The target is holo-[acyl-carrier-protein] synthase from Cyanobacteriota, the enzyme that attaches phosphopantetheine to acyl carrier protein. The site is a mostly helical surface on which nonpolar side chains lie among charged ones.

Target sequence: MIIDIQRQIYQSLSKSQAQNLGVVGQGIYLVEIDKFQMLRNILGESFEQRCFTEGERGHSFSGTRRLQFFAGRWAAKEAVVKAMERSRIPENSWLEIEIPKKATGEPSVLLTGEVKTIAQQLGIKRWLLSISHTSSYAVASAIALSS

Starting 90-residue minibinder: SKEVDAIMDSVIYKAAELFMGMLLSAYEIPSDLILVFKNTVDKMWALVKENEATDDEDRKEEIKEELEELKEEAEEALEDIREAYEELKQ

Predicted complex (target, then binder):
């Protein structure tokens, strides 16, 4: 489904073009929004503060819209971790992976701390990120680029 | 403190990995297992708040020790949830 769409995009690029783009890694992550809500309710009032930066929490969303927004940001952080290979990424790294909104409205990736150092060691210079949701799911795709 | 925050963040990370890795649309984890974990986490938050409110260094050290014990209980509760989920999948 989402994996098939990403595969189709890669298949439409020549292998030479993909290598010239310098793809270091790729990740896709799907979040069940009801599961995310359950986790938030179980973990309590500080969950958002421990997993999302002040920049991410600065939106005025409430209710279902806030839930969808943070489920999307969670999916994006996990897609970034997958693109960098999870075994390289420390536990409790969610605050070091920020998904800010660009002035043009689309999400982007900002790395700090140890995660930034790891990205530099991997040669990552840029990210391509996409986030989408339905009423039931949030999904994100992250591509790490060396150039 | 950073030590107390790290204890709490470890539990949050493990819970997030477990629950977000489950596909529970077809399976129902017994609610009493979820409640055991939630009650443990609630006790941990109460201690974190007390740690922020006190200047008593002896009490802060007791809180750290209590949080380490509760972290172990939370991990056991998460393992019970994981085991119940795996049985439902079979």

All structures and effects on binding described here are computed rather than measured. Each mutant is made from, and compared with, the best design so far, called the incumbent. At the start, the binder meets the target mainly through helices 1 and 3.

As far as predicted binding goes, the combination of I12R, Y13D and A16V is strongly detrimental. In the incumbent, these helix 1 positions hold I12 against target L43, F47 and R50, Y13 against target E91 and W94, and A16 against target W74. The mutant cannot be placed reliably. Like charges near target R50 and E91 are plausible causes, but no edit is isolated.

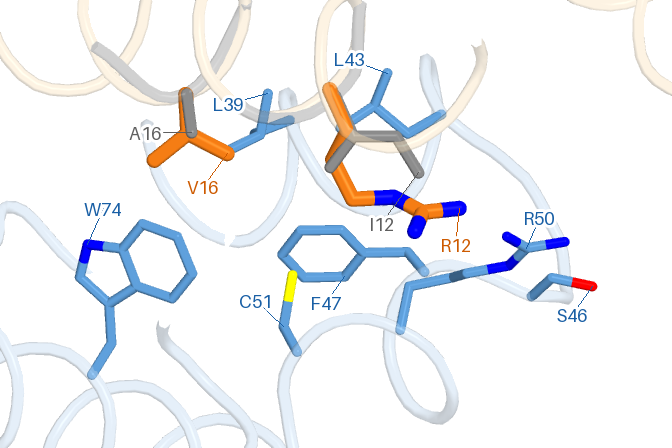
I12R and A16V laid onto the earlier pose near target L43, F47, R50 and W74, with old side chains gray, new ones orange and target residues blue. In every panel, a dashed line is a polar contact in that particular model; the discussion ignores those that don't recur across predictions.

With M20Y introduced, predicted affinity falls sharply. Binder M20, late in helix 1, rests against target V31, K35 and L39, whereas the tyrosine mutant has no dependable pose. A rigid, hydroxyl-bearing ring probably fits this spot less well than flexible methionine.

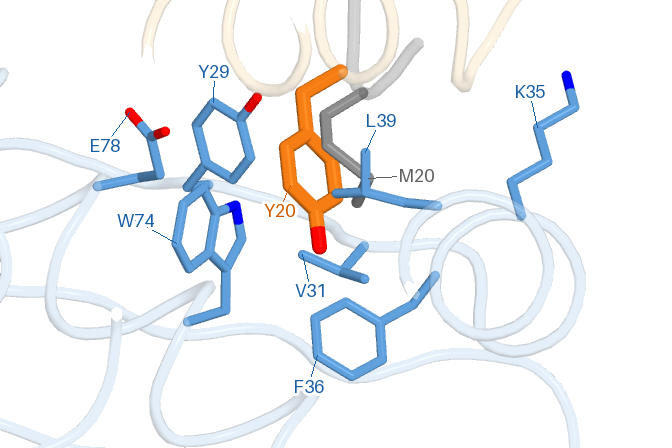
M20Y among target V31, K35, F36 and L39.

The pair F19N and W45N merits a look because it greatly impairs modelled binding. On helix 1, F19 covers target M38, L39 and I42. On helix 3, W45 lies against target S46 and R50 and hydrogen-bonds to the backbone of target L43. The mutant's placement is uncertain, presumably because small polar amides cannot replace so much nonpolar surface.

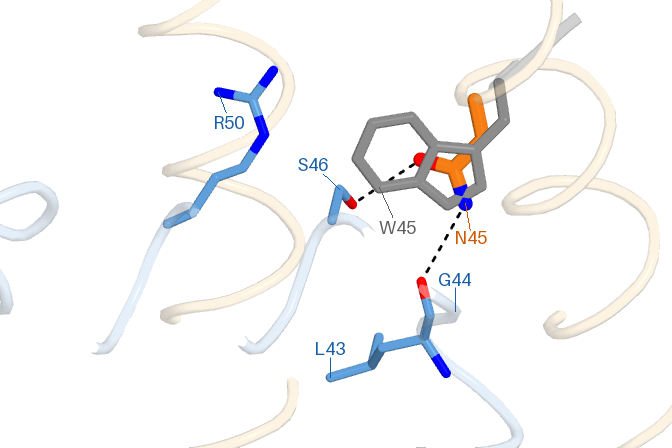
W45N beside target L43, S46 and R50.

Together, A6V and D9G in helix 1 are expected to weaken binding. Binder D9 forms a salt bridge with target R50 and touches target N92, while A6 has no steady partner. Both new residues only graze target N92. The lost bridge is a likely cause, and glycine may also loosen the helix.

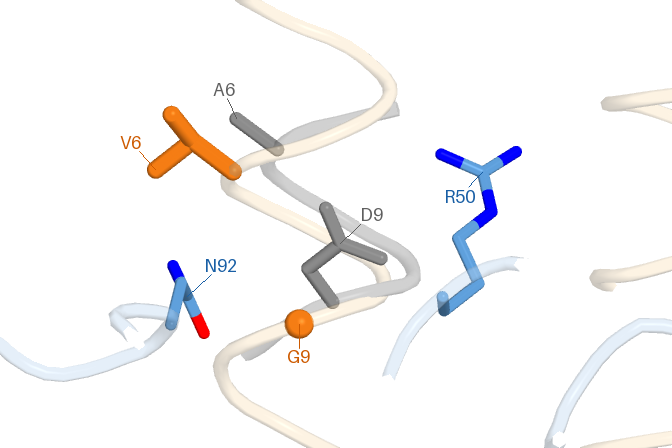
D9G and A6V near target R50 and N92.

For predicted binding, the set D9S, L24Q and F37Y is highly detrimental. It removes the acid paired with target R50 and adds polarity where L24 (helix 2) meets target K35 and M38 and where F37 (helix 3) meets target I42 and L43. No trustworthy pose emerges, and any of the edits could be responsible.

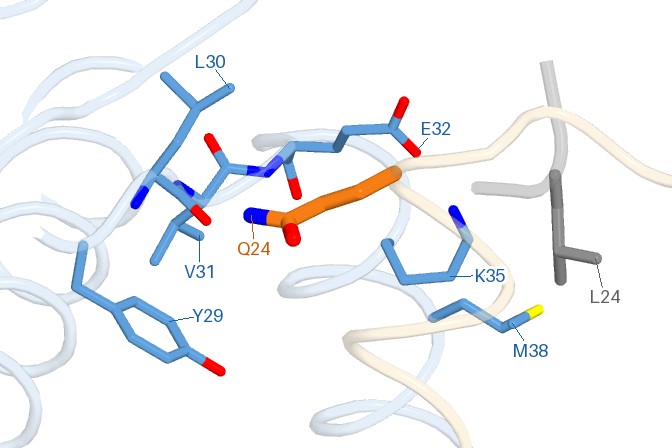
L24Q laid onto the earlier pose near target E32, K35 and M38.

With Y13V and F19Y in helix 1, computed affinity drops steeply. Valine removes the ring that lies on target E91 and W94, and tyrosine brings a hydroxyl to the nonpolar target M38, L39 and I42. Either change might explain why the mutant lacks a clear binding mode.

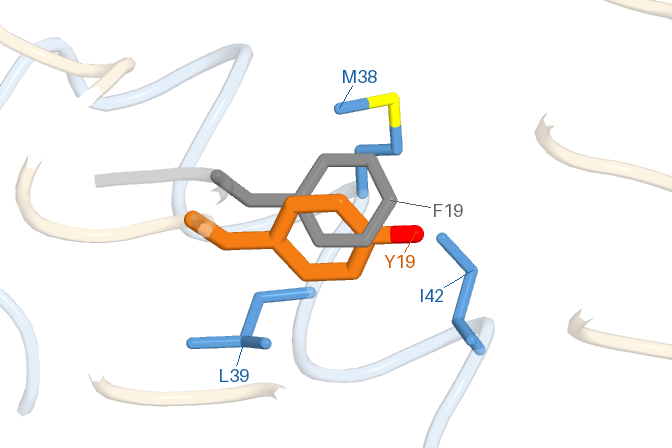
F19Y beside target M38, L39 and I42.

The pair D5Y and N51L deserves attention because it improves predicted binding. Early in helix 1, Y5 still rests on target R50 but gives up the aspartate's salt bridge. Position 51, in helix 3, has no steady contact before or after, and binder K49 loses its bridge to target E45. An aromatic ring may suit the flat face of arginine, although the gain cannot be assigned to either edit. Both enter the incumbent.

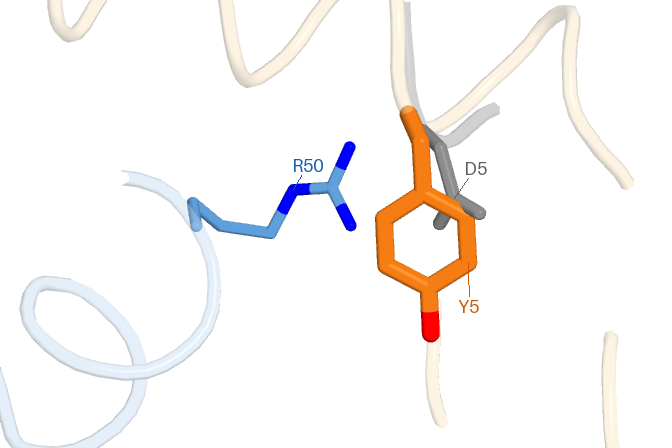
D5Y next to target R50.

The helix 1 edits A6S, S10N and Y13E are expected to weaken binding severely. Binder A6 and S10 contribute little or no contact, whereas Y13 lies on target E91 and W94. The mutant has no reliable placement. Trading that ring for an acid beside target E91 is the likeliest explanation.

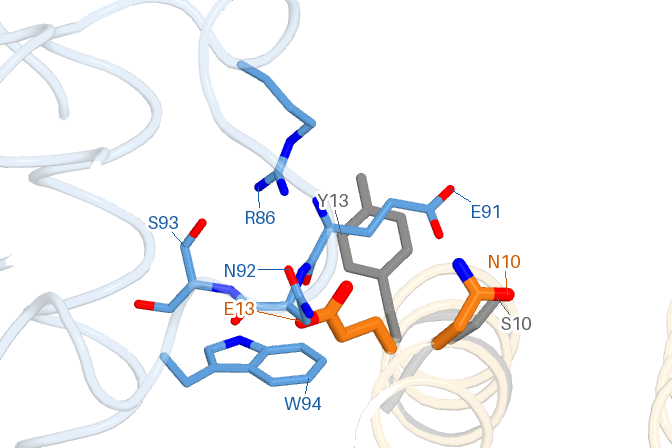
Y13E and S10N laid onto the earlier pose near target E91, N92 and W94.

In terms of modelled binding, the combination of A16K, F19L and L23P is beneficial. In helix 1, K16 keeps alanine's contact with target W74, reaches target L39 and forms a salt bridge with target E78, despite the like charge of target R86 nearby. L19 retains only target M38 among phenylalanine's partners, and loop residue P23 gives up faint contacts with target E32 and K35. Elsewhere, binder A26 and I29 come to rest on target M38. Lysine's nonpolar stem and charged tip plausibly suit this mixed surface, but its effect is not isolated. All three edits are carried forward.

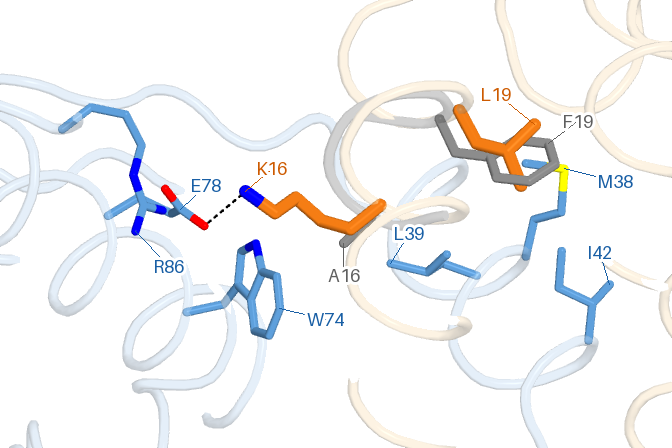
A16K and F19L with target M38, L39, W74, E78 and R86.

With K49Q introduced, predicted affinity rises. Neither side chain at this helix 3 position touches the target steadily, so direct contacts do not explain the gain. Other contacts shift: binder I12 moves from target F47 to S46, binder L19 moves from target M38 to L39, and a backbone hydrogen bond to target K35 passes from binder L24 to M20. This mutant becomes the incumbent.

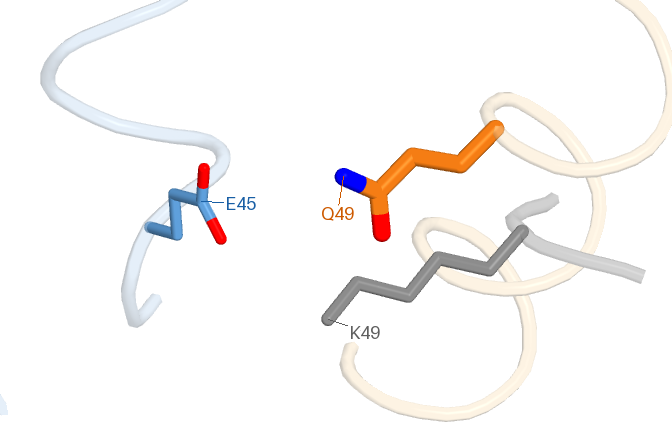
K49Q and target E45.

The set M20W, M22Q and I34V is of interest because it impairs computed binding. W20 keeps its packing on target K35, F36 and L39 and adds packing and a hydrogen bond with target Y29, but loses the backbone hydrogen bond to target K35. Loop residue Q22 and helix 3 residue V34 preserve their predecessors' contacts, while binder L24 and Y27 lose hold of target K35 and M38, respectively. The bulky indole may displace helix 2.

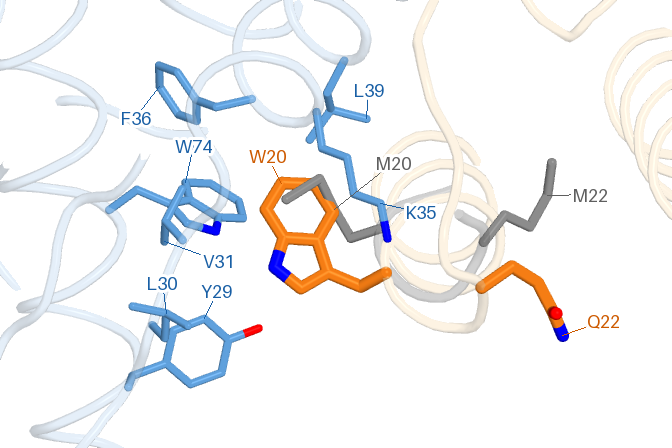
M20W and M22Q near target Y29, K35, F36 and L39.

Combining L19R, L24F and F37Y is expected to weaken binding greatly. In the incumbent, L19 meets target L39 and I42, L24 meets target E32, D34 and K35, and F37 meets target I42 and L43. The mutant has no credible pose, perhaps because a charge and a hydroxyl suit the nonpolar patch poorly, or because phenylalanine crowds position 24.

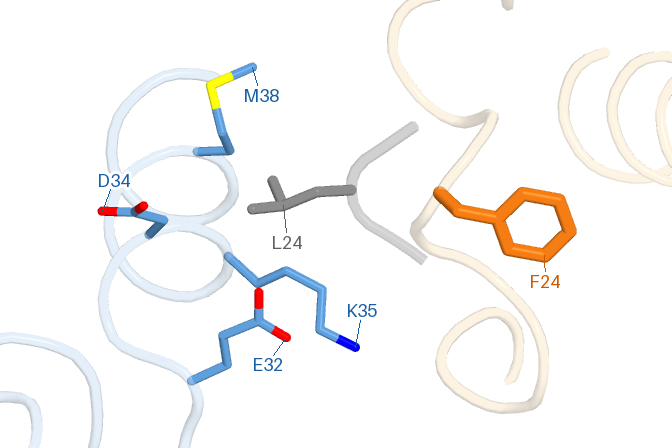
L24F laid onto the earlier pose near target E32, D34, K35 and M38.

As far as computed binding goes, the set Y5D, V41F and M44Y is very detrimental. The restored D5 touches target R50 without regaining its salt bridge. In helix 3, F41 adds target S46 to valine's contact with target L43, and position 44 stays off the interface. Binder E17 now approaches the like-charged target E78, and binder M20 loses its hydrogen bond to target K35. Both the missing ring at 5 and the extra bulk at 41 could contribute.

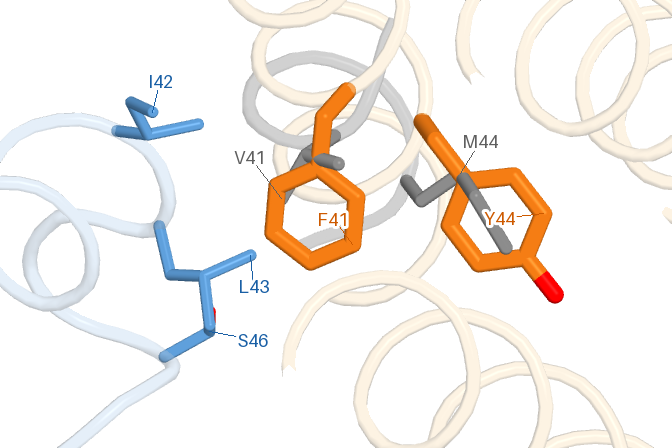
V41F and M44Y near target I42, L43 and S46.

With A15N in helix 1, predicted affinity falls a long way. The alanine only brushes target L39 and L43, yet the mutant cannot be positioned with confidence. A larger, polar side chain probably finds neither room nor hydrogen-bond partners beside these leucines.

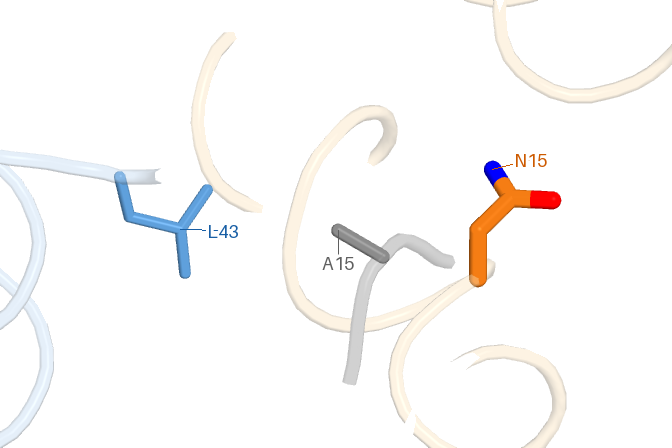
A15N laid onto the earlier pose beside target L43.

D9H is worth examining because it badly impairs modelled binding. Histidine still touches target R50 and N92, but the salt bridge disappears, as do contacts from binder I12, M20 and L24 farther along the interface. Merely filling this position appears insufficient.

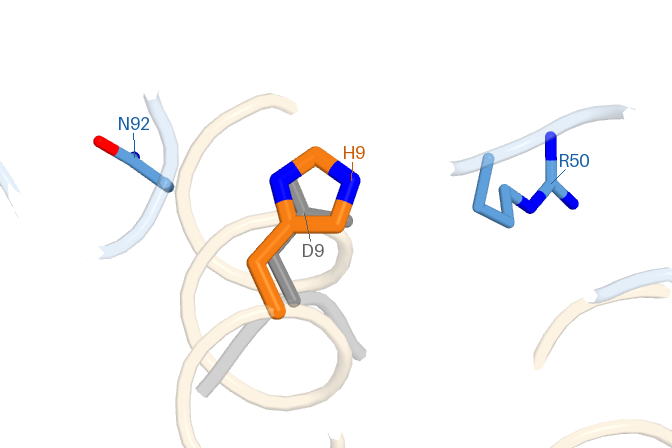
D9H beside target R50 and N92.

D9L is expected to weaken binding substantially. Leucine resembles aspartate in shape but has no charge to pair with target R50, and the mutant has no convincing pose. This suggests that the carboxylate matters.

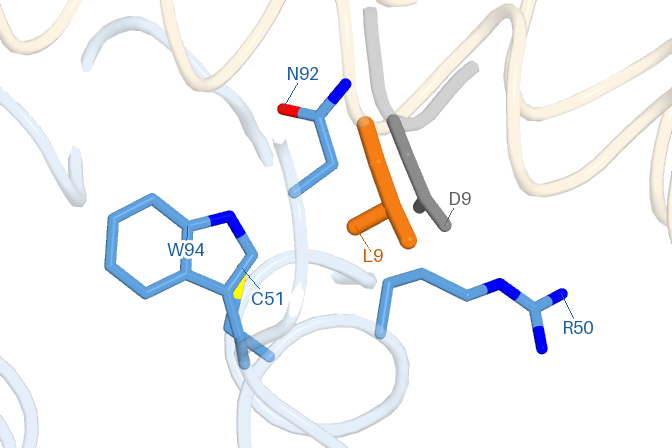
D9L near target R50, C51, N92 and W94.

For predicted binding, D9E is strongly detrimental. Glutamate keeps both the salt bridge to target R50 and the contact with target N92, so its own contacts do not explain the loss. Binder I12 trades target S46 for F47, and binder W45 leaves target Q49 while gaining a hydrogen bond to the backbone of target L43. The extra methylene may alter how the helices sit, which would make length as important as charge.

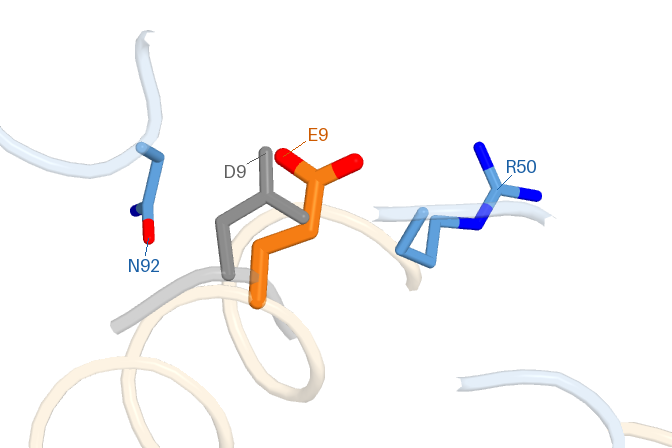
D9E beside target R50 and N92.

The best design is the incumbent established by K49Q, carrying D5Y, A16K, F19L, L23P, K49Q and N51L. It is predicted to bind far better than the starting design, and its interface is modelled with confidence.

Final sequence: SKEVYAIMDSVIYKAKELLMGMPLSAYEIPSDLILVFKNTVDKMWALVQELEATDDEDRKEEIKEELEELKEEAEEALEDIREAYEELKQ

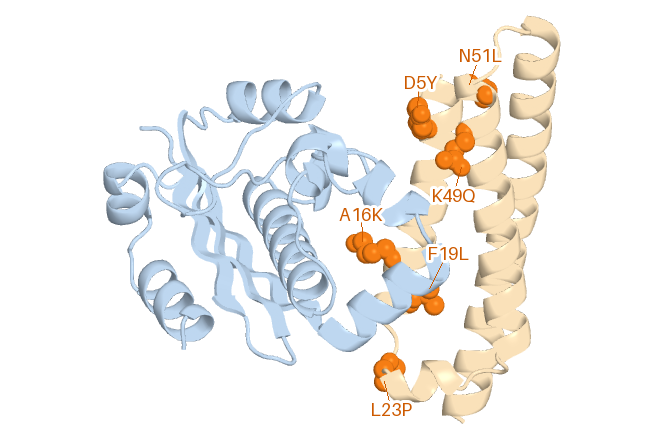
The final complex, with the target pale blue, the binder pale orange and side chains that differ from the start as orange spheres.

The predictions favor a binder that covers target L39, I42 and L43 with nonpolar side chains, here I12, L19, M20, I34, F37 and V41, with a small alanine alongside at 15. Around target R50, they favor Y5, W45 and, most clearly, aspartate at 9, where even glutamate fares much worse. Binder Y13 covers target E91 and W94, K16 lies on target W74 and pairs with target E78, and the backbone at 20 and 22 hydrogen-bonds to target K35, with binder L24 packed beside it.

Single edits argue against replacing binder D9, placing asparagine at 15 or placing tyrosine at 20, and they favor glutamine over lysine at 49. The other preferences rest on contacts and combined edits and are less certain. With that caveat, the predictions also disfavor removing the rings at 13 and 45, adding polarity at 12, 19 or 37, and adding bulk at 24 or 41.